The target here is Prp, the ribosomal processing cysteine protease, possibly shown as a single domain of it.
Target sequence: MIAVRVREDGIEISGHANYAEAGKDIVCAGVTALTQTLIRSLEHLTRDEIKYEISPGRADIHCGDLSEEGKLLVDSFFIGICQIASEFSEHVNIVQAGPEPKPREGQTKLGSAPGGAERRTL
Starting binder, a 79-residue minibinder: SGKLKKLANIEAGAAMVVIQALLNGKTSEDEIRKALEKYFDENRDELKEVLKDFGIDDDDEVDEFIELLIDTQVDVATS

This is the structural model for those sequences.
């Protein structure tokens, strides 16, 4: 089971889908593709400072003080994860570990996690 | 908003293209890249519309972002 965990200061993706034999887990590949797409989109489409750590079976994204554009990208990521989870419901789970991610008041401020992020040329 | 759902559909669709290619035994970089290139070509106009909200509005910038996404997802699928 892959767990996608929402924290105040970021997102953690961990575990294994266990959909196919070792080295051929396509559900893990799809989730990783969305995760990397989120990271690249935050780096290229926003000025938000993010830090992330990627290792086998785990991704940890520190993105506390997101712009409105950054929040849009994170919300799109979760919609995409939900679409994969609907196709492979026994292999992916979304876990809300903090405040709800919806922007009810227009913004939900997550904790700040600056540092380690690459500076982008304007 | 409608643009949030459009972006999510494009991103999830690209991930599903990778999943589908791997399911069909297409595991080479070239095969996966061609599948993703076809997908983004089919969805280019919709993606370009969404990218305007991020300050990306000319075709070269759109193509650069698409290439970045394709490279990223090919690397994931073949690693």
């Amino acid at each position: 089971m892959i767990a996608v965990r929402v924290r105040e200061d970021g997102i953690e993706i961990s575990g294994h889908a266990n959909y196919a034999e070792a080295g051929k887990d396509i559900v893990c590949a799809g989730v990783t593709a969305l995760t990397q797409t989120l990271i690249r989109s935050l780096e290229h489409l926003t000025r938000d400072e993010i830090k992330y750590e990627i290792s086998p079976g785990r991704a940890d994204i520190h993105c506390g003080d997101l712009s409105e554009e950054g929040k849009l990208l994170v919300d799109s990521f979760f919609i995409g994860i939900c679409q994969i989870a609907s196709e492979f419901s026994e292999h992916v789970n979304i876990v809300q570990a903090g405040p709800e991610p919806k922007p009810r008041e227009g913004q939900t401020k997550l904790g700040s996690a600056p540092g380690g992020a690459e500076r982008r040329t304007l | 908003s409608g643009k949030l759902k459009k972006l999510a559909n494009i991103e999830a669709g690209a991930a599903m293209v990778v999943i589908q290619a791997l399911l069909n035994g297409k595991t080479s970089e070239d095969e996966i890249r061609k599948a993703l290139e076809k997908y983004f070509d089919e969805n280019r106009d919709e993606l370009k519309e969404v990218l305007k909200d991020f300050g990306i509005d000319d075709d070269d910038e759109v193509d650069e972002f698409i290439e970045l996404l394709i490279d990223t997802q090919v690397d994931v699928a073949t690693s």
The structures and binding effects described below all come from computer prediction, and none has been measured.

The first candidate made two edits in helix 3 of the binder, F to Y at position 65 and Q to H at position 73. Together they gave a large predicted gain, and both were carried forward. F65 had rested against the target's S41 and L45. Y65 kept those neighbors and added a hydrogen bond to S41, which is plausibly useful because tyrosine keeps the aromatic ring while bringing a polar hydroxyl. Q73 had a hydrogen bond to the target's T37 that H73 lost, though H73 still sat against A33. Elsewhere, the binder's T72 gained a hydrogen bond to R40, and E11 lost its contact with T37. The pair was never split, so neither edit can claim the gain.

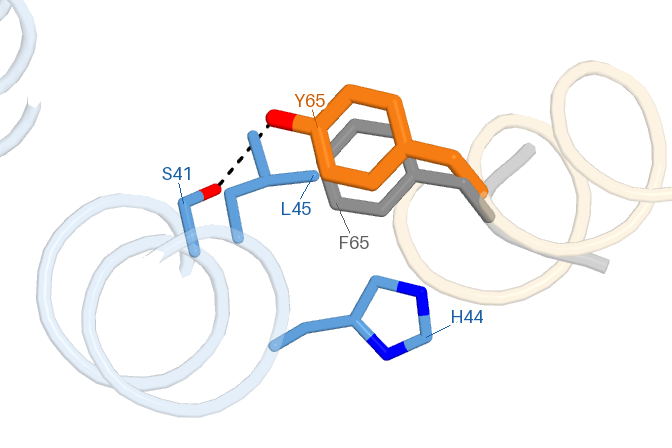
F to Y at position 65, near the target's S41, H44 and L45, with the old side chain in gray, the new one in orange and the target's residues in blue. The close-ups each come from a single predicted structure, whose polar contacts are dashed; the text follows the consensus of the predictions, so the two can differ.

Next came A to H at position 8, in helix 1. This candidate is predicted to weaken binding, so the parent sequence stayed as it was. In the parent, A8 lay against the target's S76 and I79, and its backbone made a hydrogen bond to S76. H8 still touched both residues, but the backbone bond was gone. So were N9's hydrogen bond to Q83, A12's contact with Q83 and I19's contact with I26. A likely reason is size: histidine is much bulkier than alanine, and this stretch of helix runs close to the target.

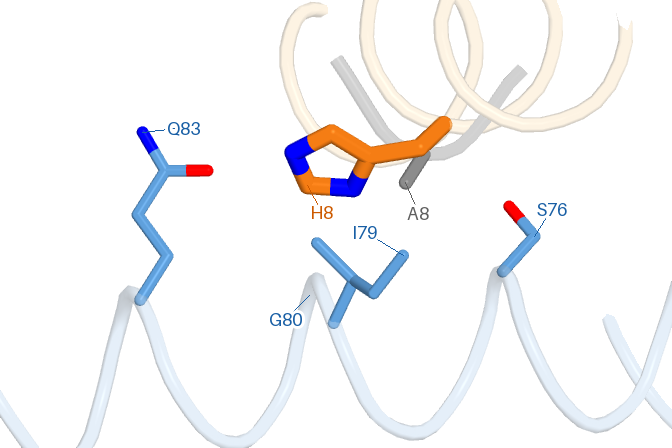
A to H at position 8, with the target's S76, I79, G80 and Q83.

One turn further along helix 1, the following candidate changed A to G at position 12. It comes out ahead in the prediction, and G12 joined the parent sequence. The contacts don't explain why. A12 had sat against the target's G80 and Q83, while G12 made only light contact with them and with L34. N9's hydrogen bond to Q83 and I19's contact with I26 were missing too. Since this was a lone edit, the predicted gain does belong to it, whatever the cause.

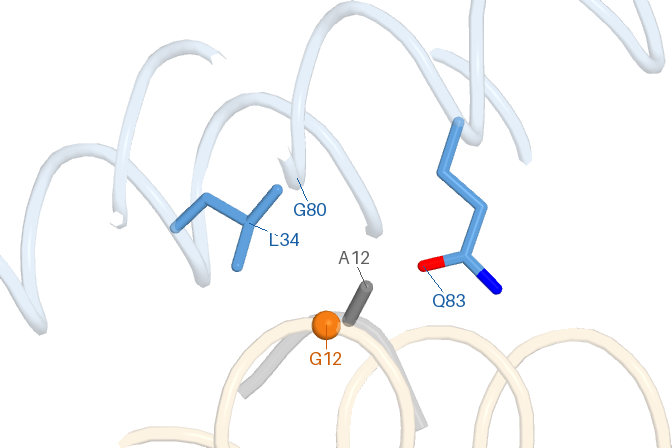
A to G at position 12, with the target's L34, G80 and Q83.

E to K at position 42, in helix 2, reversed a charge. Binding is predicted to be about the same, and the edit was not kept. Neither E42 nor K42 had a steady contact with the target, so a neutral result is what one would expect from a side chain away from the interface.

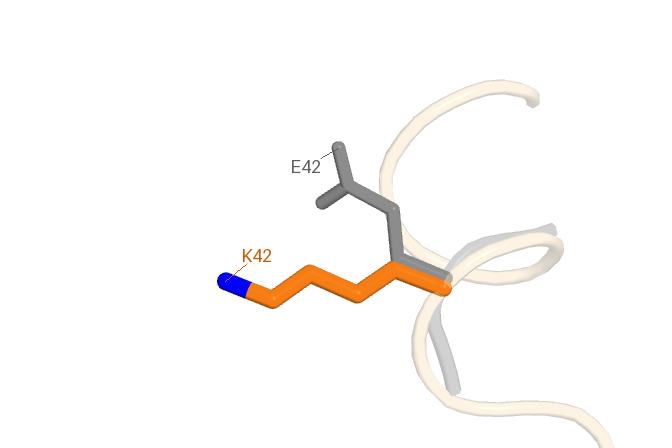
E to K at position 42, where no target residue is close enough to be drawn.

Another candidate combined G to V at position 12, A to S at position 15, L to I at position 69 and V to T at position 76. The set brought a large predicted loss and was dropped. In the parent, G12 lightly touched L34, G80 and Q83 of the target, A15 lay on L34, L69 brushed T37 and S41, and V76 nestled among A29, T32 and A33. The prediction found no dependable placement for the variant, so its new contacts can't be read. Valine's extra bulk at position 12 may have contributed, but the edits were not tested apart.

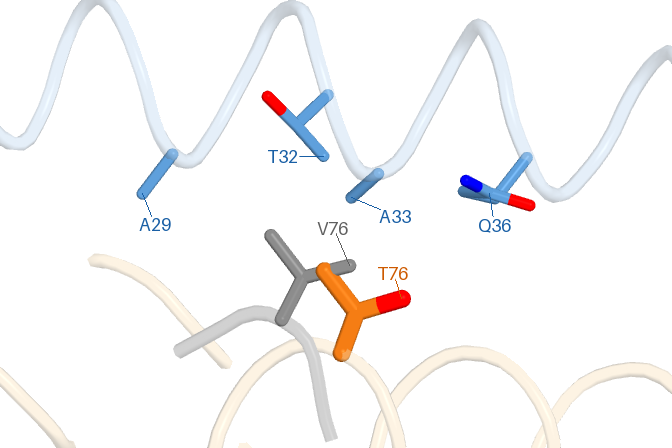
V to T at position 76, with the target's A29, T32, A33 and Q36.

Four edits were then combined: A to G at position 8, E to L at position 11, L to A at position 23 and T to L at position 78. The combination is predicted to strengthen binding, and all four were carried forward. G8 gave up A8's backbone hydrogen bond to the target's S76 and kept only loose contact there. E11 had hydrogen-bonded to S76, whereas L11 rested on T37. A23 touched I26 more lightly than L23 had, and position 78 had no steady contact either way. N9's hydrogen bond to Q83 returned, as did contacts from A15 to G30 and from I19 to I26, while L7 lost L72 and H73 lost its firmer hold on A33. One reading is that smaller side chains let helix 1 settle better, but no single edit can be credited.

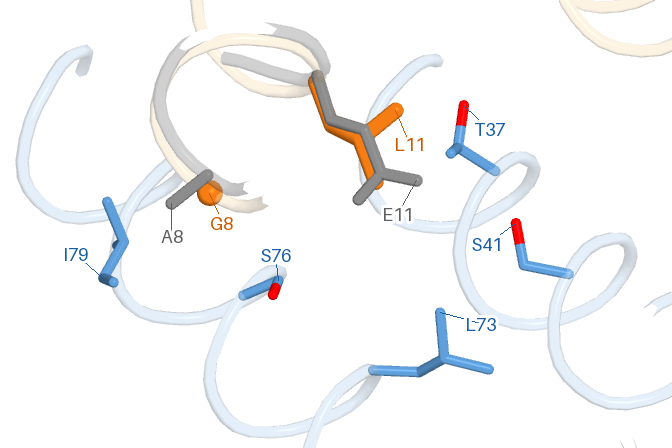
A to G at position 8 and E to L at position 11, with the target's T37, S41, L73, S76 and I79.

L to V at position 7, G to A at position 8, G to K at position 12 and Y to R at position 65 were tried together. The result was a large predicted loss, and the parent sequence was unchanged. L7 had been sitting on the target's S76, with G8 and G12 close by on the same helix. Y65 had held S41 by a hydrogen bond while lying against S41, H44 and L45. No trustworthy pose came out for the variant. Replacing the aromatic Y65 with a charged arginine beside L45 is one plausible problem among several.

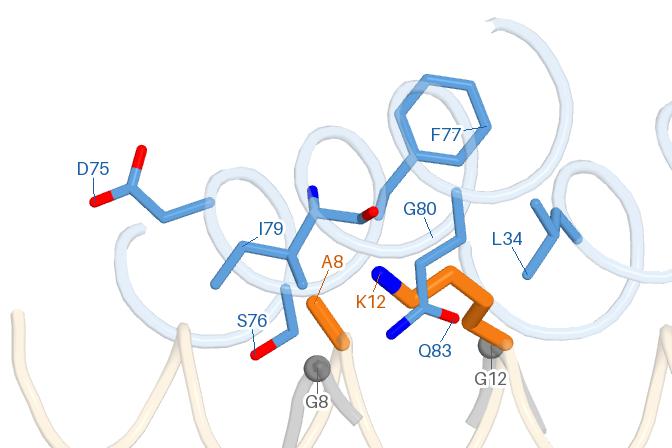
G to K at position 12 and G to A at position 8, with the variant laid onto the earlier design's pose, near the target's L34, D75, S76, F77, I79, G80 and Q83.

K to R at position 5, near the start of helix 1, made no real difference in the prediction, and K5 stayed. Both side chains only grazed the target's I79. The swap also preserves the positive charge, so the similar result is unsurprising.

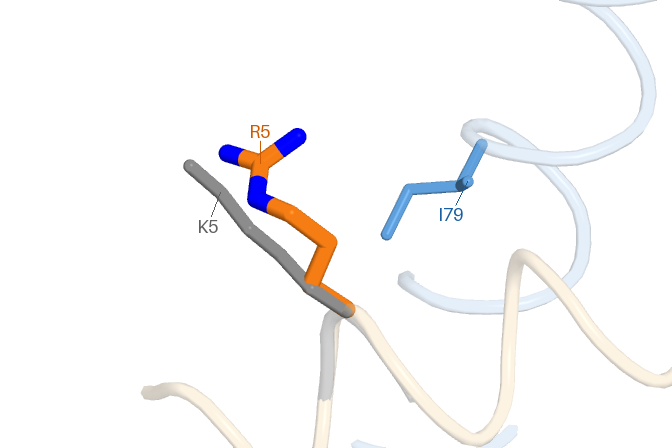
K to R at position 5, with the target's I79.

The next set was G to N at position 13, E to S at position 64, L to W at position 68 and H to S at position 73. It falls far behind the parent sequence in the prediction and was set aside. In the parent, G13 lightly met the target's Q83, E64 lay against H44, L68 covered R40 and H44, and H73 loosely touched A33 and T37. The variant had no reliable predicted pose. Tryptophan may be too large for the place L68 occupies, though the other edits could equally be at fault.

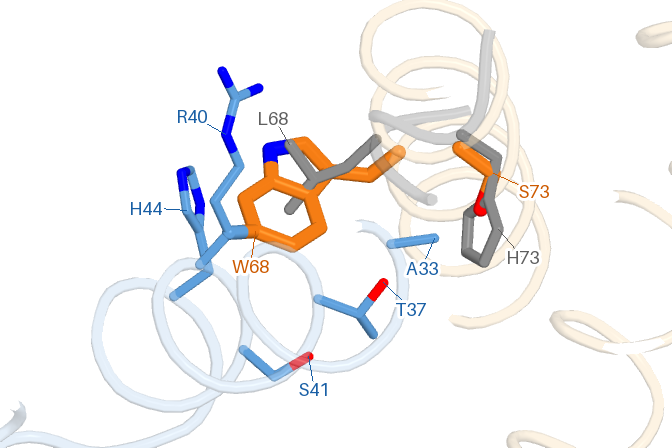
L to W at position 68 and H to S at position 73, with the target's A33, T37, R40, S41 and H44.

A lone edit in helix 2 came next, F to R at position 54. It is predicted to weaken binding and was not kept. F54 had filled a patch formed by the target's L45, E69, L72 and L73, but R54 kept only L72. The binder's L51 also let go of L45, although I56 picked it up. The likely reason is polarity: a charged side chain is a poor replacement for an aromatic ring among leucines, and no salt bridge to E69 appeared in compensation.

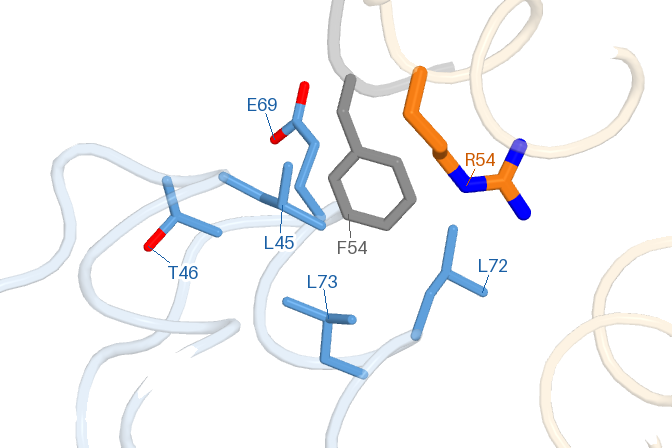
F to R at position 54, with the target's L45, T46, E69, L72 and L73.

N to R at position 9, A to V at position 15, F to L at position 54 and T to D at position 72 formed another candidate, with a large predicted loss, so none was adopted. R9 lost N9's hydrogen bond to the target's Q83. V15 kept G30 and L34 and added A33. L54 held E69 and L72 but not L45 or L73, perhaps because leucine is smaller than phenylalanine. D72 traded a contact with Q36 for a salt bridge with R40. M16 gained I84 and E87, I56 gained L45, and V76 lost Q36. The new salt bridge evidently did not rescue the set.

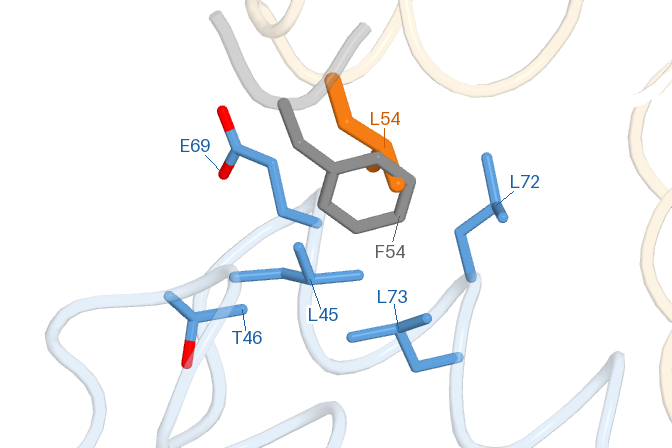
F to L at position 54, with the target's L45, T46, E69, L72 and L73.

D to T at position 58, in a loop, was paired with D to N at position 63, at the start of helix 3. The prediction barely moved, and the parent sequence was retained. Neither position had a steady contact with the target before or after. I56 gained a contact with L45, without visible benefit. Removing two negative charges this far from the interface appears to matter little.

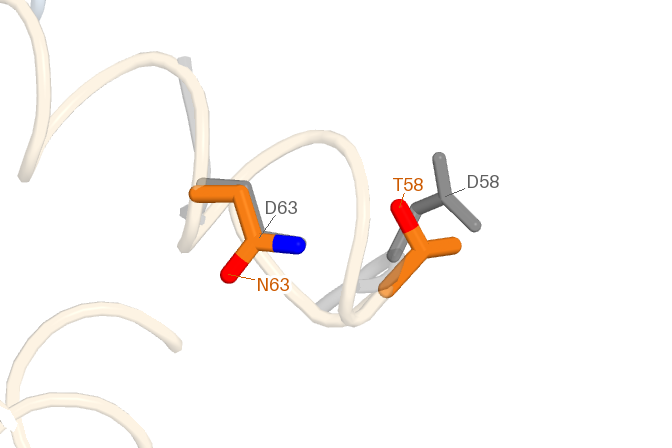
D to T at position 58 and D to N at position 63, where no target residue is close enough to be drawn.

I to P at position 19, L to N at position 22, L to M at position 69 and T to S at position 72 were made together. A large predicted loss followed, and all were discarded. I19 had been surrounded by the target's I26, G30, I84 and F88, with L22 also on I26, L69 lightly touching T37 and S41, and T72 against Q36. No pose could be trusted for the variant. Proline fits poorly inside a helix, which may be part of the trouble.

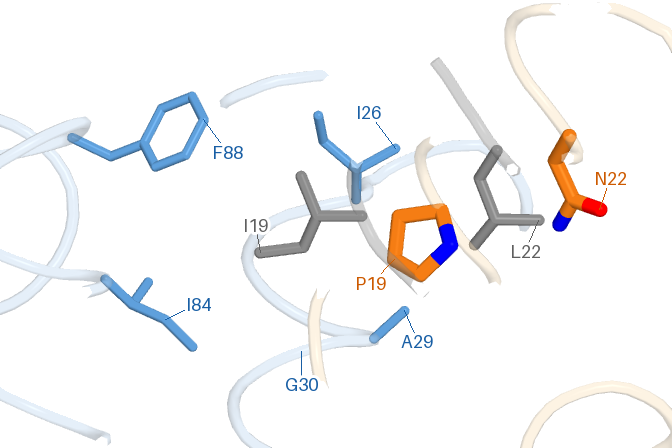
I to P at position 19 and L to N at position 22, with the target's I26, A29, G30, I84 and F88.

Position 19 changed again, this time I to Y, alongside L to I at position 22. The pair comes out behind in the prediction and was not carried forward. The binder's new tyrosine kept I26 and F88 and gained both a hydrogen bond and contact with the target's own Y19, but it lost G30 and I84. I22 stayed on I26. Among other shifts, G13's backbone formed a hydrogen bond to Q83, M16 reached E87 and H73 regained A33, while A15 lost G30, Y65 lost H44 and V76 lost Q36. Tyrosine's larger size may disturb the fit, though the pair was not separated.

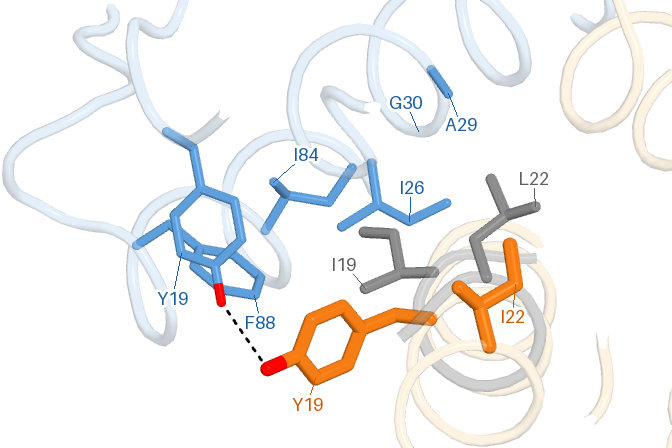
I to Y at position 19 and L to I at position 22, with the target's Y19, I26, A29, G30, I84 and F88.

I to L at position 19 was then tested alone. Its predicted binding was about level with the parent sequence, and I19 remained. L19 held I26 and F88 of the target but not G30 or I84, and A15 also lost G30. Leucine is as greasy as isoleucine and similar in size, which probably explains the tolerance.

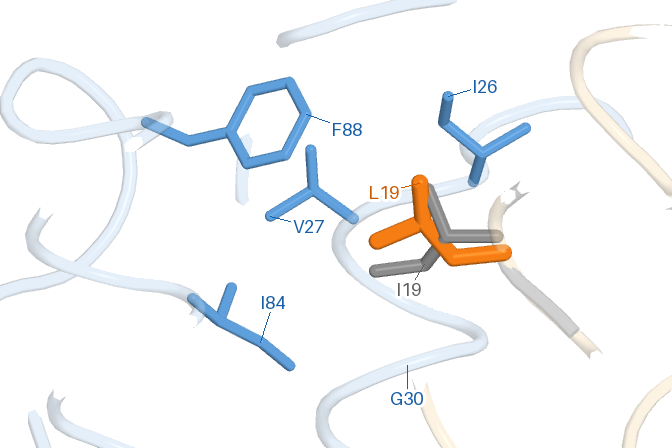
I to L at position 19, with the target's I26, V27, G30, I84 and F88.

The next candidate carried N to M at position 9, L to E at position 51, D to Q at position 53 and L to E at position 68. It is predicted to bind less well, and the parent sequence stood. M9 lost the hydrogen bond to the target's Q83. E51 still lay on L45, while Q53 lost D53's faint touch on E69 and L72. E68 kept R40 but lost H44, and came near the target's E43, where like charges should repel. F54 exchanged L72 for T46, I56 gained L45, E61's backbone hydrogen-bonded to H44, and V76 lost Q36.

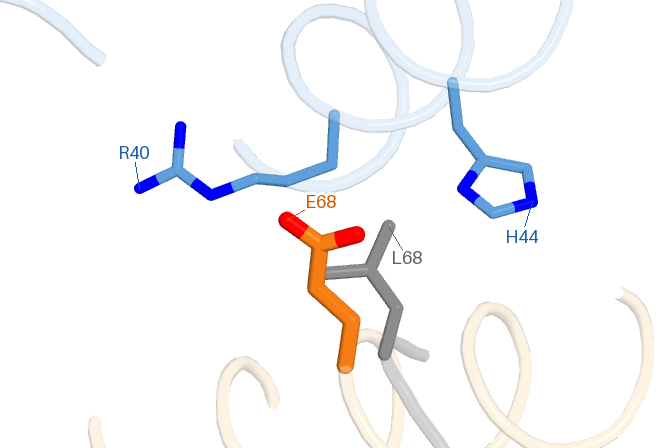
L to E at position 68, with the target's R40 and H44.

L to F at position 4, A to L at position 15, E to L at position 64 and V to A at position 76 went in as a group, and the predicted loss was large. None was kept. F4 met L72 of the target instead of D75, S76 and I79. L15 held G30 and L34 and added I84. L64 lost E64's contact with H44, and A76 kept T32 and A33 but not A29 or Q36, as its smaller size might suggest. G8's backbone gained a hydrogen bond to S76 and H73 gained A33, but N9 lost its bond to Q83 and I19 lost G30 and F88.

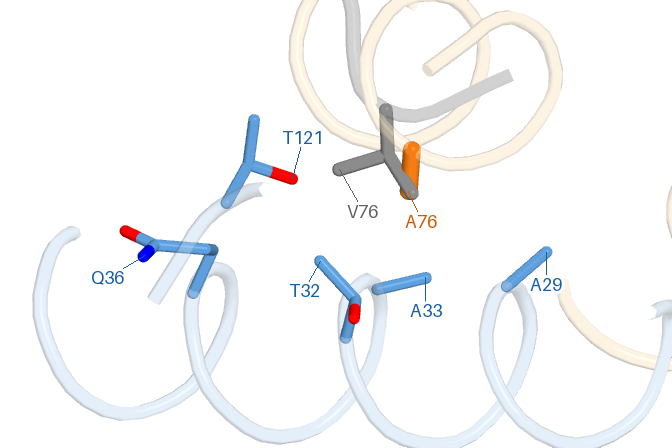
V to A at position 76, with the target's A29, T32, A33, Q36 and T121.

G to V at position 8, F to L at position 54, Y to L at position 65 and H to N at position 73 made up another candidate. It also showed a large predicted loss, leaving the parent sequence in place. The parent's G8 sat loosely by S76, I79, G80 and Q83, F54 filled the leucine patch, Y65 bonded to S41, and H73 brushed A33 and T37. The variant gave no dependable pose. Losing both aromatic rings may have hurt, but the edits can't be separated.

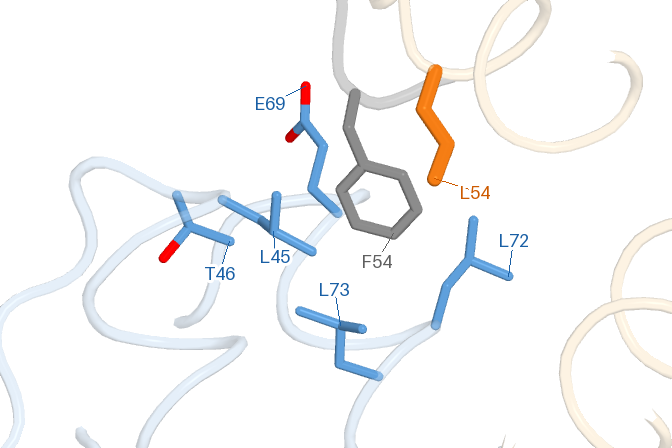
F to L at position 54, with the target's L45, T46, E69, L72 and L73.

A to S at position 23 and I to L at position 56 were paired next. The outcome was essentially unchanged, and neither edit was adopted. S23 touched the target's I26 as lightly as A23 had. In the loop after helix 2, L56 lay more firmly on L45 than I56 did, yet this brought no clear predicted benefit.

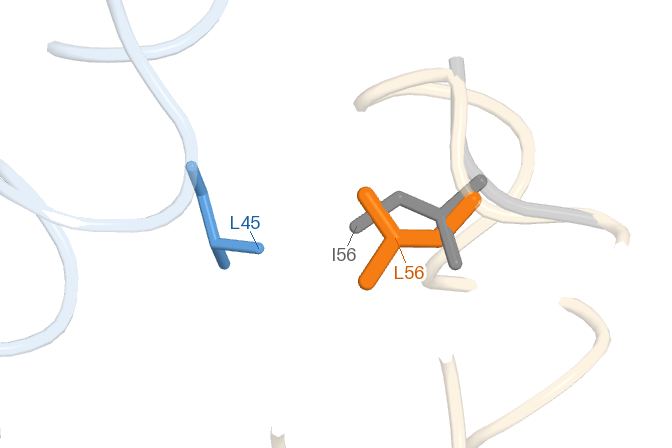
I to L at position 56, with the target's L45.

The best design overall was therefore the parent sequence that emerged from the four-edit combination at positions 8, 11, 23 and 78. It differs from the start by G8, L11, G12, A23, Y65, H73 and L78, and its predicted gain over the start is large.
Final binder: SGKLKKLGNILGGAAMVVIQALANGKTSEDEIRKALEKYFDENRDELKEVLKDFGIDDDDEVDEYIELLIDTHVDVALS

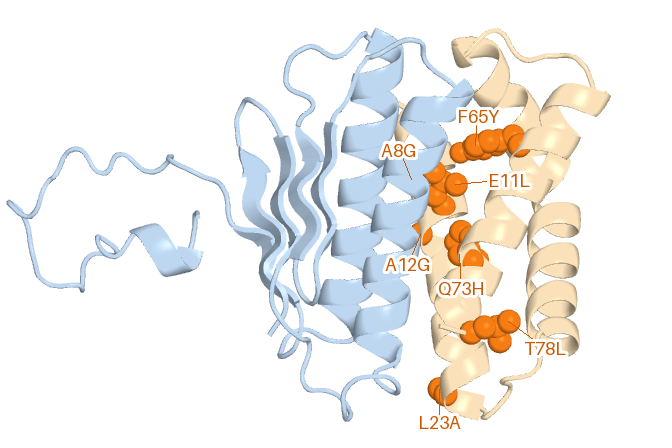
The whole final complex, with the target in pale blue, the binder in pale orange and the side chains that differ from the start shown as orange spheres.

For this target, the predictions favor a binder with a greasy, closely fitted face. Position 54 wants phenylalanine against L45, E69, L72 and L73: arginine alone was predicted to be worse, and leucine appeared only in losing sets. Position 19 wants a mid-sized greasy residue near I26 and F88, with isoleucine and leucine about equal. Leucines at positions 4, 7, 22, 51 and 68 and valine at 76 complete that surface, though their replacements were tested only in combinations.

Helix 1 seems to need small residues where it runs close to the target. Glycine at position 12 has the clearest support, having beaten alanine alone. Glycine at 8 and alanine at 15 belong to the best design, but the evidence there is mixed with other edits. At position 65, tyrosine offers a ring for L45 and a hydrogen bond to S41, although it arrived together with H73. N9's bond to Q83 looks helpful but not decisive, since G12 came out ahead even without it.

What to avoid, on these predictions, is charge in the leucine patch, bulk at position 8, and probably proline within helix 1. Added acids near E43 also look risky. Extra contacts alone are a weak guide: a new salt bridge to R40 and firmer contact with L45 both appeared without a predicted gain. Positions 5, 42, 58 and 63 look freer to vary, at least for the swaps tried.